# Shaping a minibinder for a Clostridium MOSC domain-containing protein

Target sequence: MGAVVRELYVFRQRGQPGEAVESAWFRRGIGMEGDRHAAGGERQTSLLAGETRDWMEKQTEPGLCFRRYKANLITEGIDTTQLNTGDLLAAGGAVFRVSGYGKKCFPECIYHEKGVFCRLSAGAIFLEVIRDGYVSVSDEIMKLNKKEEL

Starting binder, 66 residues: GRQRRIAELKRQIKEKRAEFYRVVDEQPEDDDGFPRYSPEALARLVAIVRQGMALRAQLAAVEAAQ

Predicted structure:
Amino acid sequence: MGAVVRELYVFRQRGQPGEAVESAWFRRGIGMEGDRHAAGGERQTSLLAGETRDWMEKQTEPGLCFRRYKANLITEGIDTTQLNTGDLLAAGGAVFRVSGYGKKCFPECIYHEKGVFCRLSAGAIFLEVIRDGYVSVSDEIMKLNKKEEL
Amino acid sequence: GRQRRIAELKRQIKEKRAEFYRVVDEQPEDDDGFPRYSPEALARLVAIVRQGMALRAQLAAVEAAQ
Repeated sequence: MGAVVRELYVFRQRGQPGEAVESAWFRRGIGMEGDRHAAGGERQTSLLAGETRDWMEKQTEPGLCFRRYKANLITEGIDTTQLNTGDLLAAGGAVFRVSGYGKKCFPECIYHEKGVFCRLSAGAIFLEVIRDGYVSVSDEIMKLNKKEEL
Repeated sequence: GRQRRIAELKRQIKEKRAEFYRVVDEQPEDDDGFPRYSPEALARLVAIVRQGMALRAQLAAVEAAQ
């Protein structure tokens, strides 16, 4: 059984929670249509592994970042710890390139460990849209075989 | 009694978790939508976590004593 897009969120205004949507257009080089971060660049689109969100919700102690994180795509079945910058993901009609990991850990956080990313650091990634397409909730999402500079 | 003490500790733990996230929710965002904490906010949040952990330790002790 493959990985899927569990949820999609558009963030229309700073400081407001994301709006859940059933599908969204992702524009090459820009990001998710309607999203306030869809202005190009390495942070144009964000993905959080749903397993990481589930883990955060189950923790006894609260976390400095657990309530306020941004993710346009919430996935199920993608192991973000096995992704590297430059890797390609396909979902629906869109193709994304992993552009980086986005969370800087606070030294004061009880979940911080020297020399490793915390689960949120590894579970939250940024993507660039390299091919336009609609993505819908329940679409399969998969890592593509690596091809040089697609 | 003992059951009353357990119930009170559980209530206090829940209140500490809520207090923590109330402070988090008051903070401004950075450019990526994560909280931007002042040193004062971080110190307060660390103190709240310690208080919650202490309450959980007390609860564990009361539960173990039967």

The binder lays two helices and their connecting loop against a site made mostly of target loops, including the stretch from Thr60 to Lys70. All structures and binding outcomes here are computed, not measured. Each round mutates the best design so far, called the template.

## Round 1

How does isoleucine in place of Leu42 change binding?

Predicted binding stays about the same. This second-helix position trades the target's Leu64 for Phe106 and still touches Glu108, apparently an even exchange. The template keeps leucine.

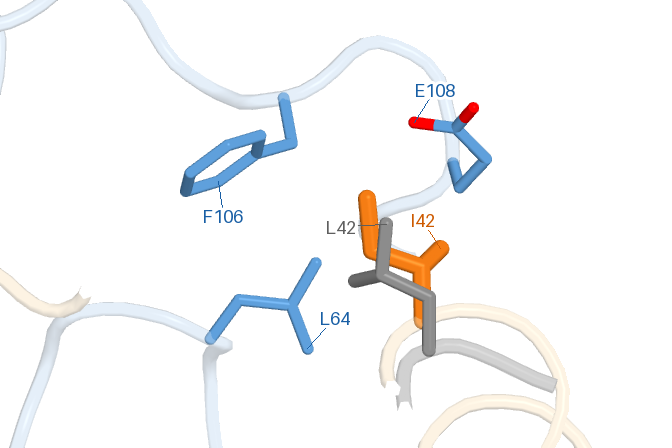
Isoleucine in place of Leu42 near target Leu64, Phe106 and Glu108, with the old side chain gray, the new one orange and target residues blue. The close-ups each come from a single predicted structure, whose polar contacts are dashed; the text counts only contacts that most of the models share.

## Round 2

Does phenylalanine in place of Tyr37 bind the target better or worse?

Neither, by prediction. This loop residue loses its hydrogen bond to the backbone of target Leu64 but still rests on Leu64 and Phe106, suggesting the ring matters more than the hydroxyl. Tyrosine stays.

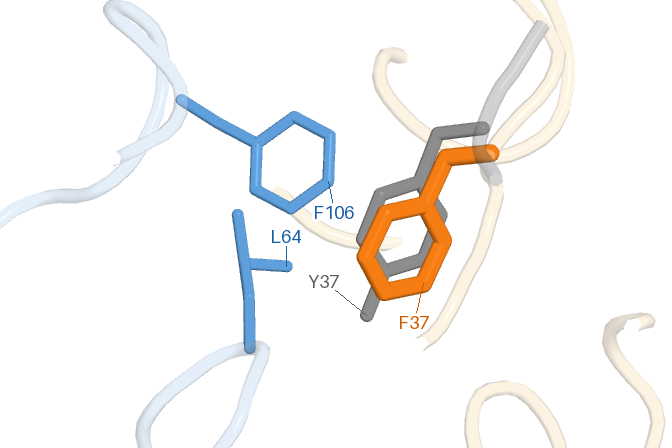
Phenylalanine in place of Tyr37, with target Leu64 and Phe106.

## Round 3

Is tyrosine in place of Phe20 harmful or helpful?

Neither, in the model. On the first helix, phenylalanine lies against the target's Pro62, Gly63 and Leu64. Tyrosine keeps Pro62 and hydrogen-bonds to the backbone of the other two, while binder Tyr21 loses its bond to Gly63. These shifts seem to cancel, and phenylalanine stays.

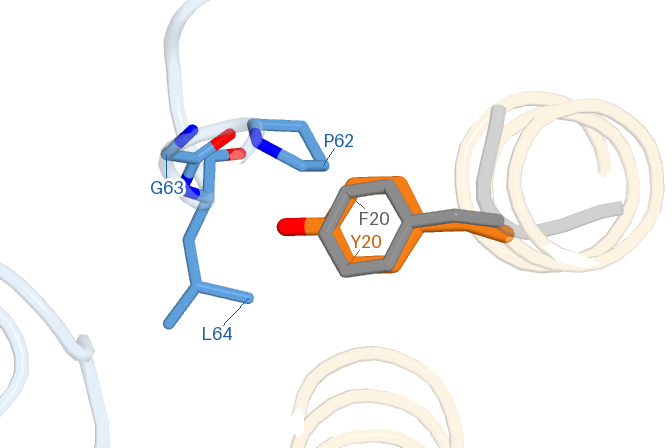
Tyrosine in place of Phe20, with target Pro62, Gly63 and Leu64.

## Round 4

Could glycine in place of Pro28 alter the binder's grip?

The predicted grip stays much as before. Either residue only grazes the target's Arg68, so this loop side chain probably contributes little. The template is unchanged.

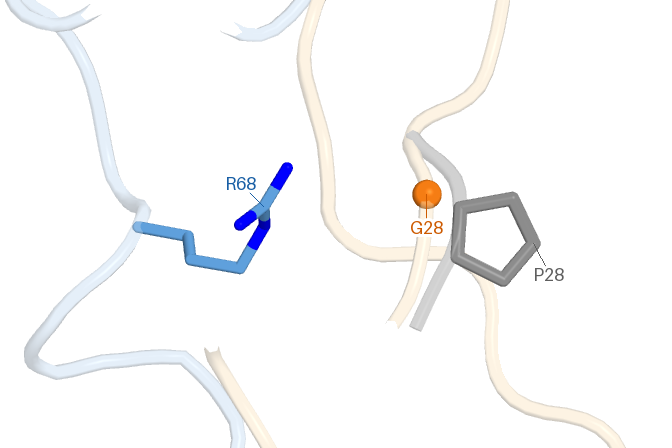
Glycine in place of Pro28, with target Arg68.

## Round 5

What might be expected of arginine in place of Gly52?

It should bind better. Glycine makes no lasting contact from the second helix, whereas arginine forms a salt bridge with the target's Glu61, hydrogen-bonds to the Thr60 backbone and lies against Pro62. Its length and positive charge seem to suit this acidic spot. Arg52 joins the template.

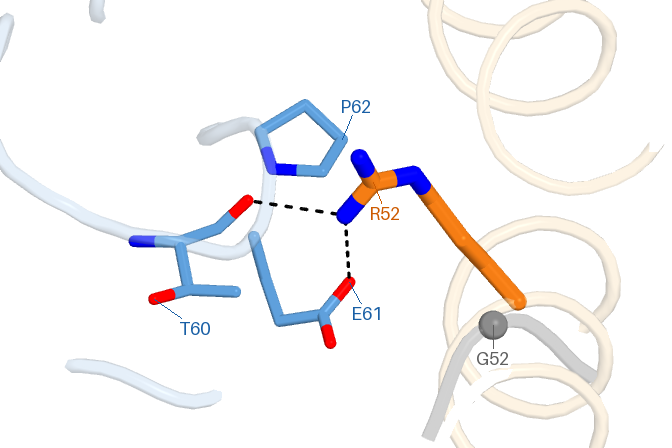
Arginine in place of Gly52, with target Thr60, Glu61 and Pro62.

## Round 6

How does tyrosine in place of Gly33 change binding?

It boosts predicted binding. Glycine scarcely reaches the target from the loop. Tyrosine nestles among the target's His37, Arg43, Ser46, Lys70 and Phe126, hydrogen-bonds to the Arg43 backbone and pairs its own backbone with that of Lys70. It appears to fill a vacant pocket and is carried forward.

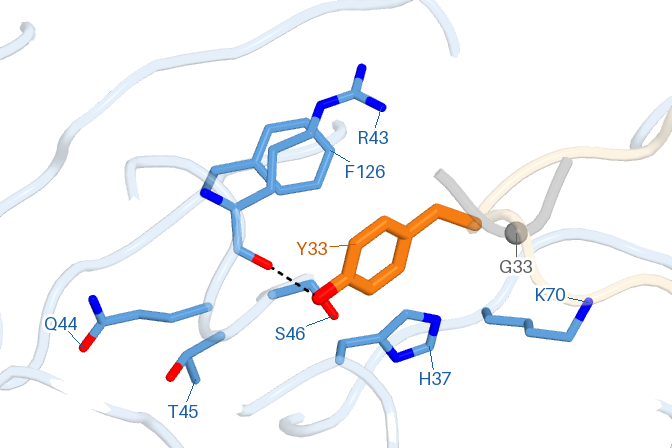
Tyrosine in place of Gly33, with target His37, Arg43, Ser46, Lys70 and Phe126.

## Round 7

With lysine in place of Tyr33 and phenylalanine in place of Leu45, is binding better or worse?

Worse; predicted binding drops. Lysine gains a salt bridge to the target's Asp35 and hydrogen bonds to Ser46 and Asn72, but loses Arg43. On the second helix, Phe45 touches target Leu64 just as leucine does. This round cannot apportion the blame, and neither mutation is kept.

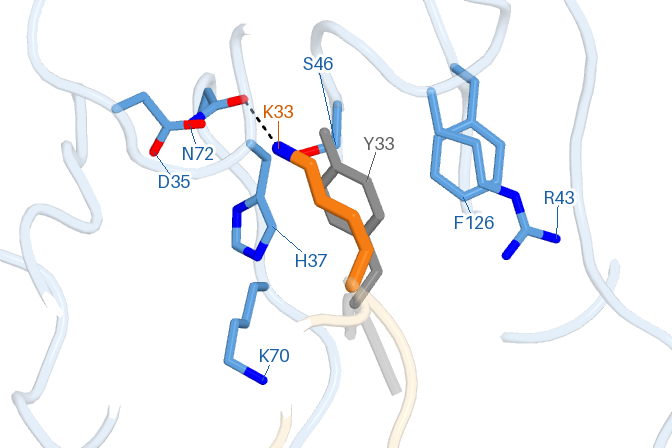
Lysine in place of Tyr33, with target Asp35, Arg43, Ser46 and Asn72.

## Round 8

Is arginine in place of Tyr21, with glutamate in place of Arg56, harmful or helpful?

Very harmful, the model suggests. On the first helix, Arg21 gives up tyrosine's contacts with target Pro62 and Gly63 and sits beside the positive Arg67. On the second, Glu56 turns a salt bridge with target Glu61 into a meeting of negative charges. Either repulsion could contribute, and both mutations are dropped.

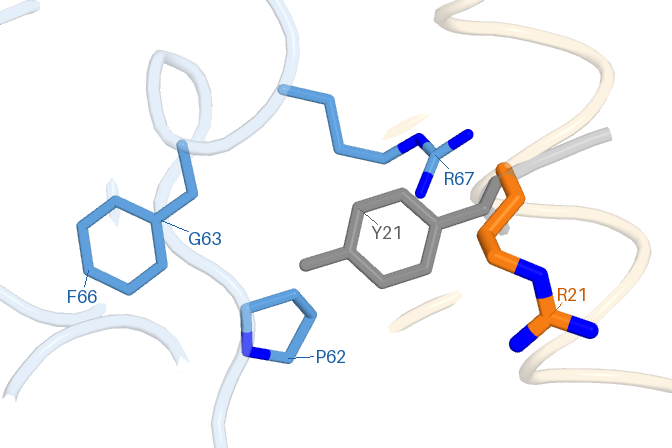
Arginine in place of Tyr21, with target Pro62, Gly63 and Arg67.

## Round 9

Could alanine in place of Phe20 alter the grip?

Yes, the predicted grip loosens greatly. Alanine cannot reach the target's Pro62, Gly63 and Leu64, and binder Tyr21 also loses Pro62 and Gly63. Since tyrosine is tolerated at position 20, a large ring is probably what counts. Phenylalanine stays.

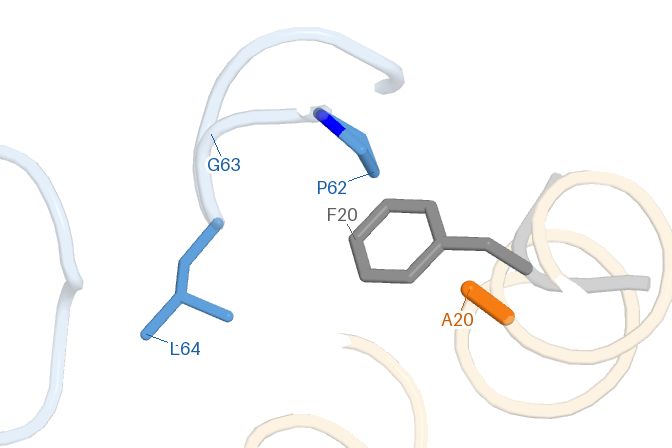
Alanine in place of Phe20, with target Pro62, Gly63 and Leu64.

## Round 10

What might be expected of valine in place of Tyr33?

Poorer binding is expected. Valine holds on to the target's Lys70 and Phe126 but loses His37, Arg43 and Ser46. It seems too short for the pocket, so tyrosine remains.

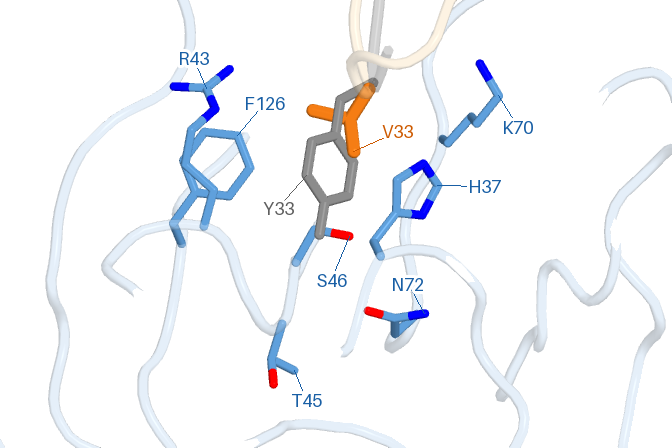
Valine in place of Tyr33, with target His37, Arg43, Ser46, Lys70 and Phe126.

## Round 11

How does phenylalanine in place of Pro35 change binding?

It erodes predicted binding. The ring keeps proline's contacts with target Cys65 and Arg68 and adds Phe106, but binder Gln27, Asp32 and Tyr33 each lose a hydrogen bond, even as Tyr33 finds others. Rigid proline may help set the loop's shape, and it stays.

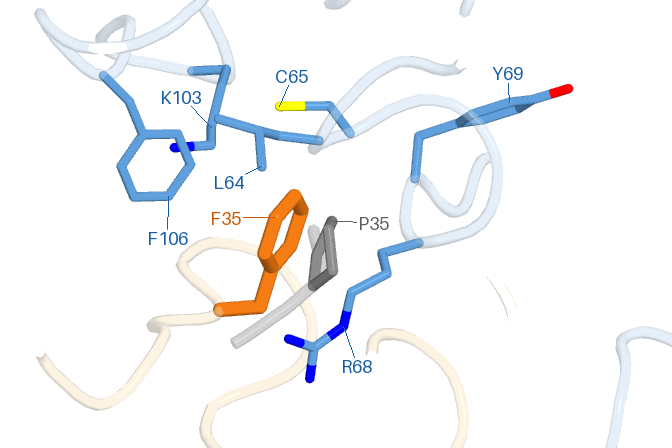
Phenylalanine in place of Pro35, with target Cys65, Arg68 and Phe106.

## Round 12

Does histidine in place of Leu42 bind better or worse?

Worse, by prediction. In the current template, leucine touches the target's Leu64, Phe106 and Glu108; histidine retains only Leu64. Given isoleucine's even showing, this patch likely prefers an aliphatic side chain to a polar ring. Leucine stays.

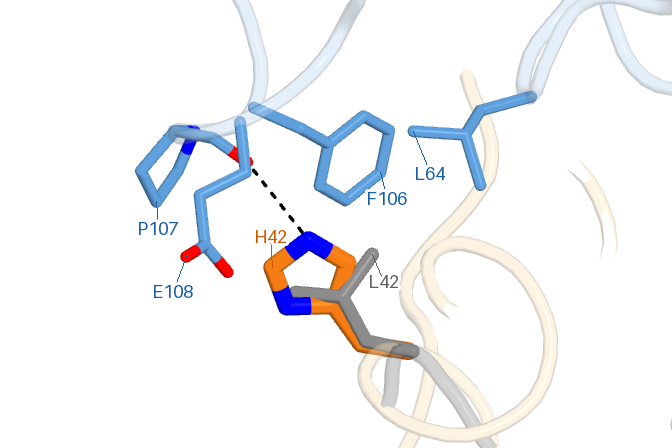
Histidine in place of Leu42, with target Leu64, Phe106 and Glu108.

## Round 13

Is arginine in place of Glu29, with asparagine in place of Arg36, harmful or helpful?

Helpful, the model suggests. In the loop, Arg29 still touches target Gly15, gives up a salt bridge with Lys70 and lies against Arg68 despite their like charges. Binder position 36 has no lasting contact before or after. The contacts do not readily explain the gain, and neither mutation can be credited alone. Both enter the template.

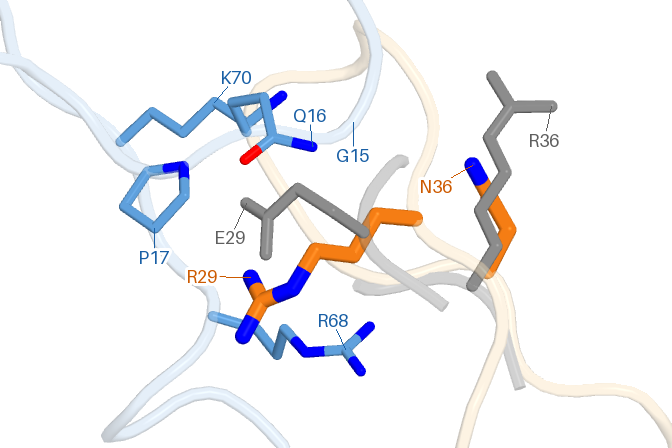
Arginine in place of Glu29 and asparagine in place of Arg36, with target Gly15, Arg68 and Lys70.

## Round 14

Could lysine in place of Tyr37 alter the grip?

Yes, it is predicted to loosen sharply. Lysine preserves the packing and hydrogen bond with target Leu64 but loses Phe106. Phenylalanine does the job without that bond, so an aromatic ring against this nonpolar pair looks like the requirement. Tyrosine is retained.

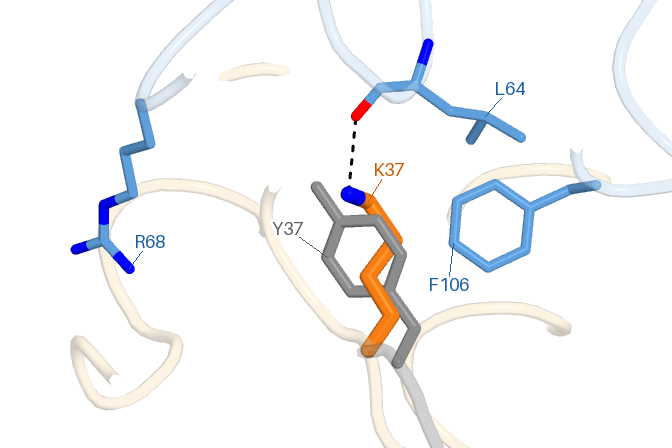
Lysine in place of Tyr37, with target Leu64 and Phe106.

## Round 15

What might be expected of asparagine in place of Arg52?

It should bind more poorly. Short, neutral asparagine makes only a hydrogen bond to target Glu61, forfeiting the salt bridge and the contacts with Thr60 and Pro62. Reach and charge again appear useful, and arginine stays.

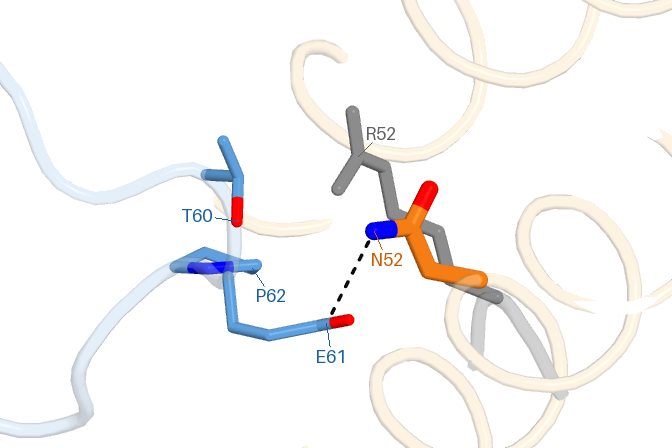
Asparagine in place of Arg52, with target Thr60, Glu61 and Pro62.

## Round 16

How does lysine in place of Tyr33 change binding on its own?

It weakens predicted binding. Lysine reaches most of the pocket and hydrogen-bonds to target Ser46 and Asn72, but again misses Arg43. A flexible, positive chain may be a poor substitute for a ring between the target's Arg43 and Lys70. The template keeps tyrosine.

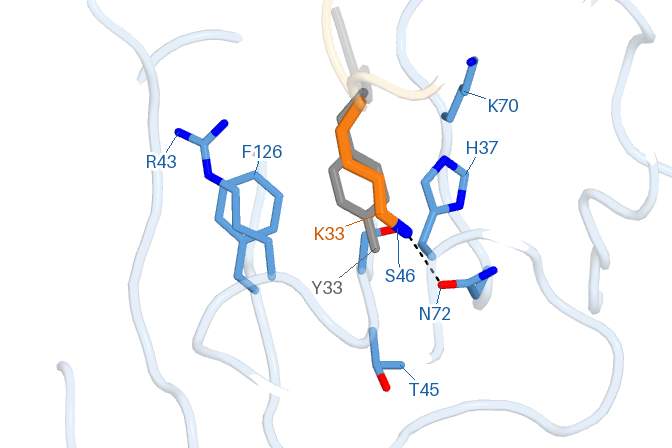
Lysine in place of Tyr33, with target Arg43, Ser46, Lys70 and Asn72.

## Round 17

With arginine in place of Tyr21 and phenylalanine in place of Asp30, is binding better or worse?

Far worse, by prediction. Arg21 again loses target Pro62 and Gly63, touching only Arg67, while Phe30 keeps the loop's backbone hydrogen bond to target Lys70. Arg21 features in two large drops, making it the likelier cause, though it is never tested alone. Neither mutation is kept.

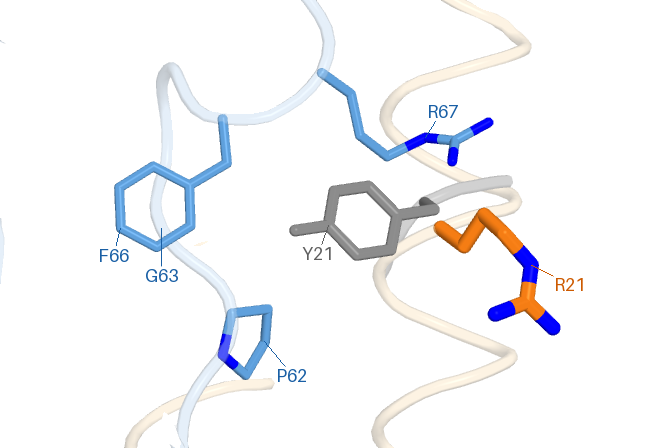
Arginine in place of Tyr21, with target Pro62, Gly63 and Arg67.

## Round 18

Is histidine in place of Asp30, with phenylalanine in place of Tyr33, harmful or helpful?

Harmful, in the model. His30 adds contacts with target Arg68 and Lys70 but removes a negative charge from a positive neighborhood. Phe33 occupies the same pocket as tyrosine without the hydrogen bond to the target's Arg43 backbone. Either loss could matter, and the template stands.

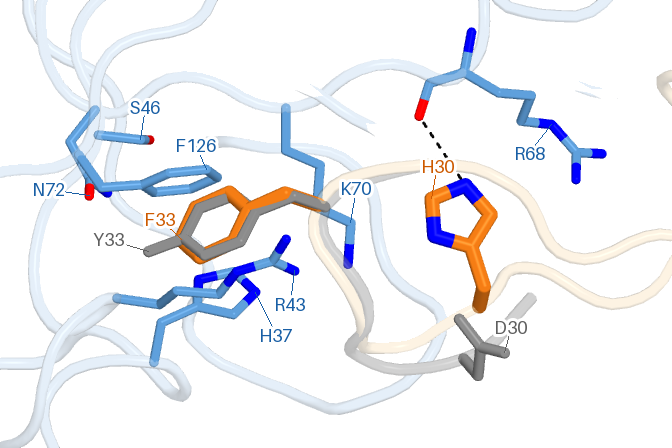
Phenylalanine in place of Tyr33 and histidine in place of Asp30, with target Arg43, Arg68 and Lys70.

## The best design

The template from round 13 is the best overall, carrying Arg29, Tyr33, Asn36 and Arg52. It is predicted to bind far better than the starting binder, with a confidently modelled interface.

Final sequence: GRQRRIAELKRQIKEKRAEFYRVVDEQPRDDDYFPNYSPEALARLVAIVRQRMALRAQLAAVEAAQ

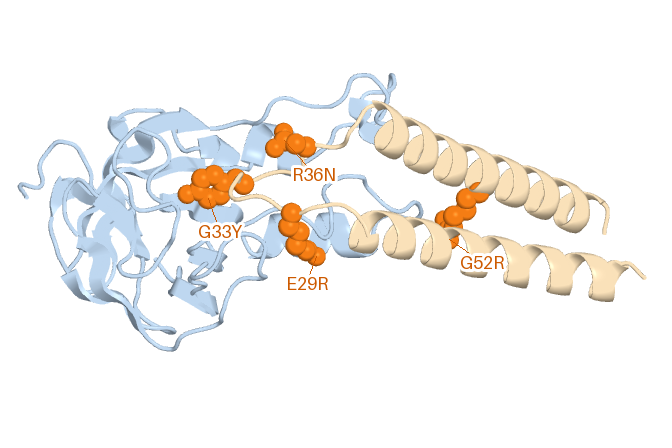
The whole final complex, with the target pale blue, the binder pale orange and the side chains that differ from the start as orange spheres.

## What this target wants

The predictions favor aromatic rings against the target's Pro62 to Leu64 stretch and Phe106: phenylalanine or tyrosine at binder positions 20 and 37, and probably tyrosine at 21. Leucine or isoleucine suits position 42 alongside them.

In the binder's loop, they favor tyrosine at 33, filling the pocket between target His37, Arg43 and Phe126, and proline at 35, with backbone hydrogen bonds running along target Arg68 and Lys70. Arg29 and Asn36 are favored as a pair. Facing target Glu61, a long positive side chain is preferred at binder position 52, and probably at 56.

The predictions argue against small residues at binder positions 20, 33 and 52, lysine at 33 or 37, phenylalanine at 35 and histidine at 42. Arginine at 21 and glutamate at 56 are also suspect, though seen only in combinations.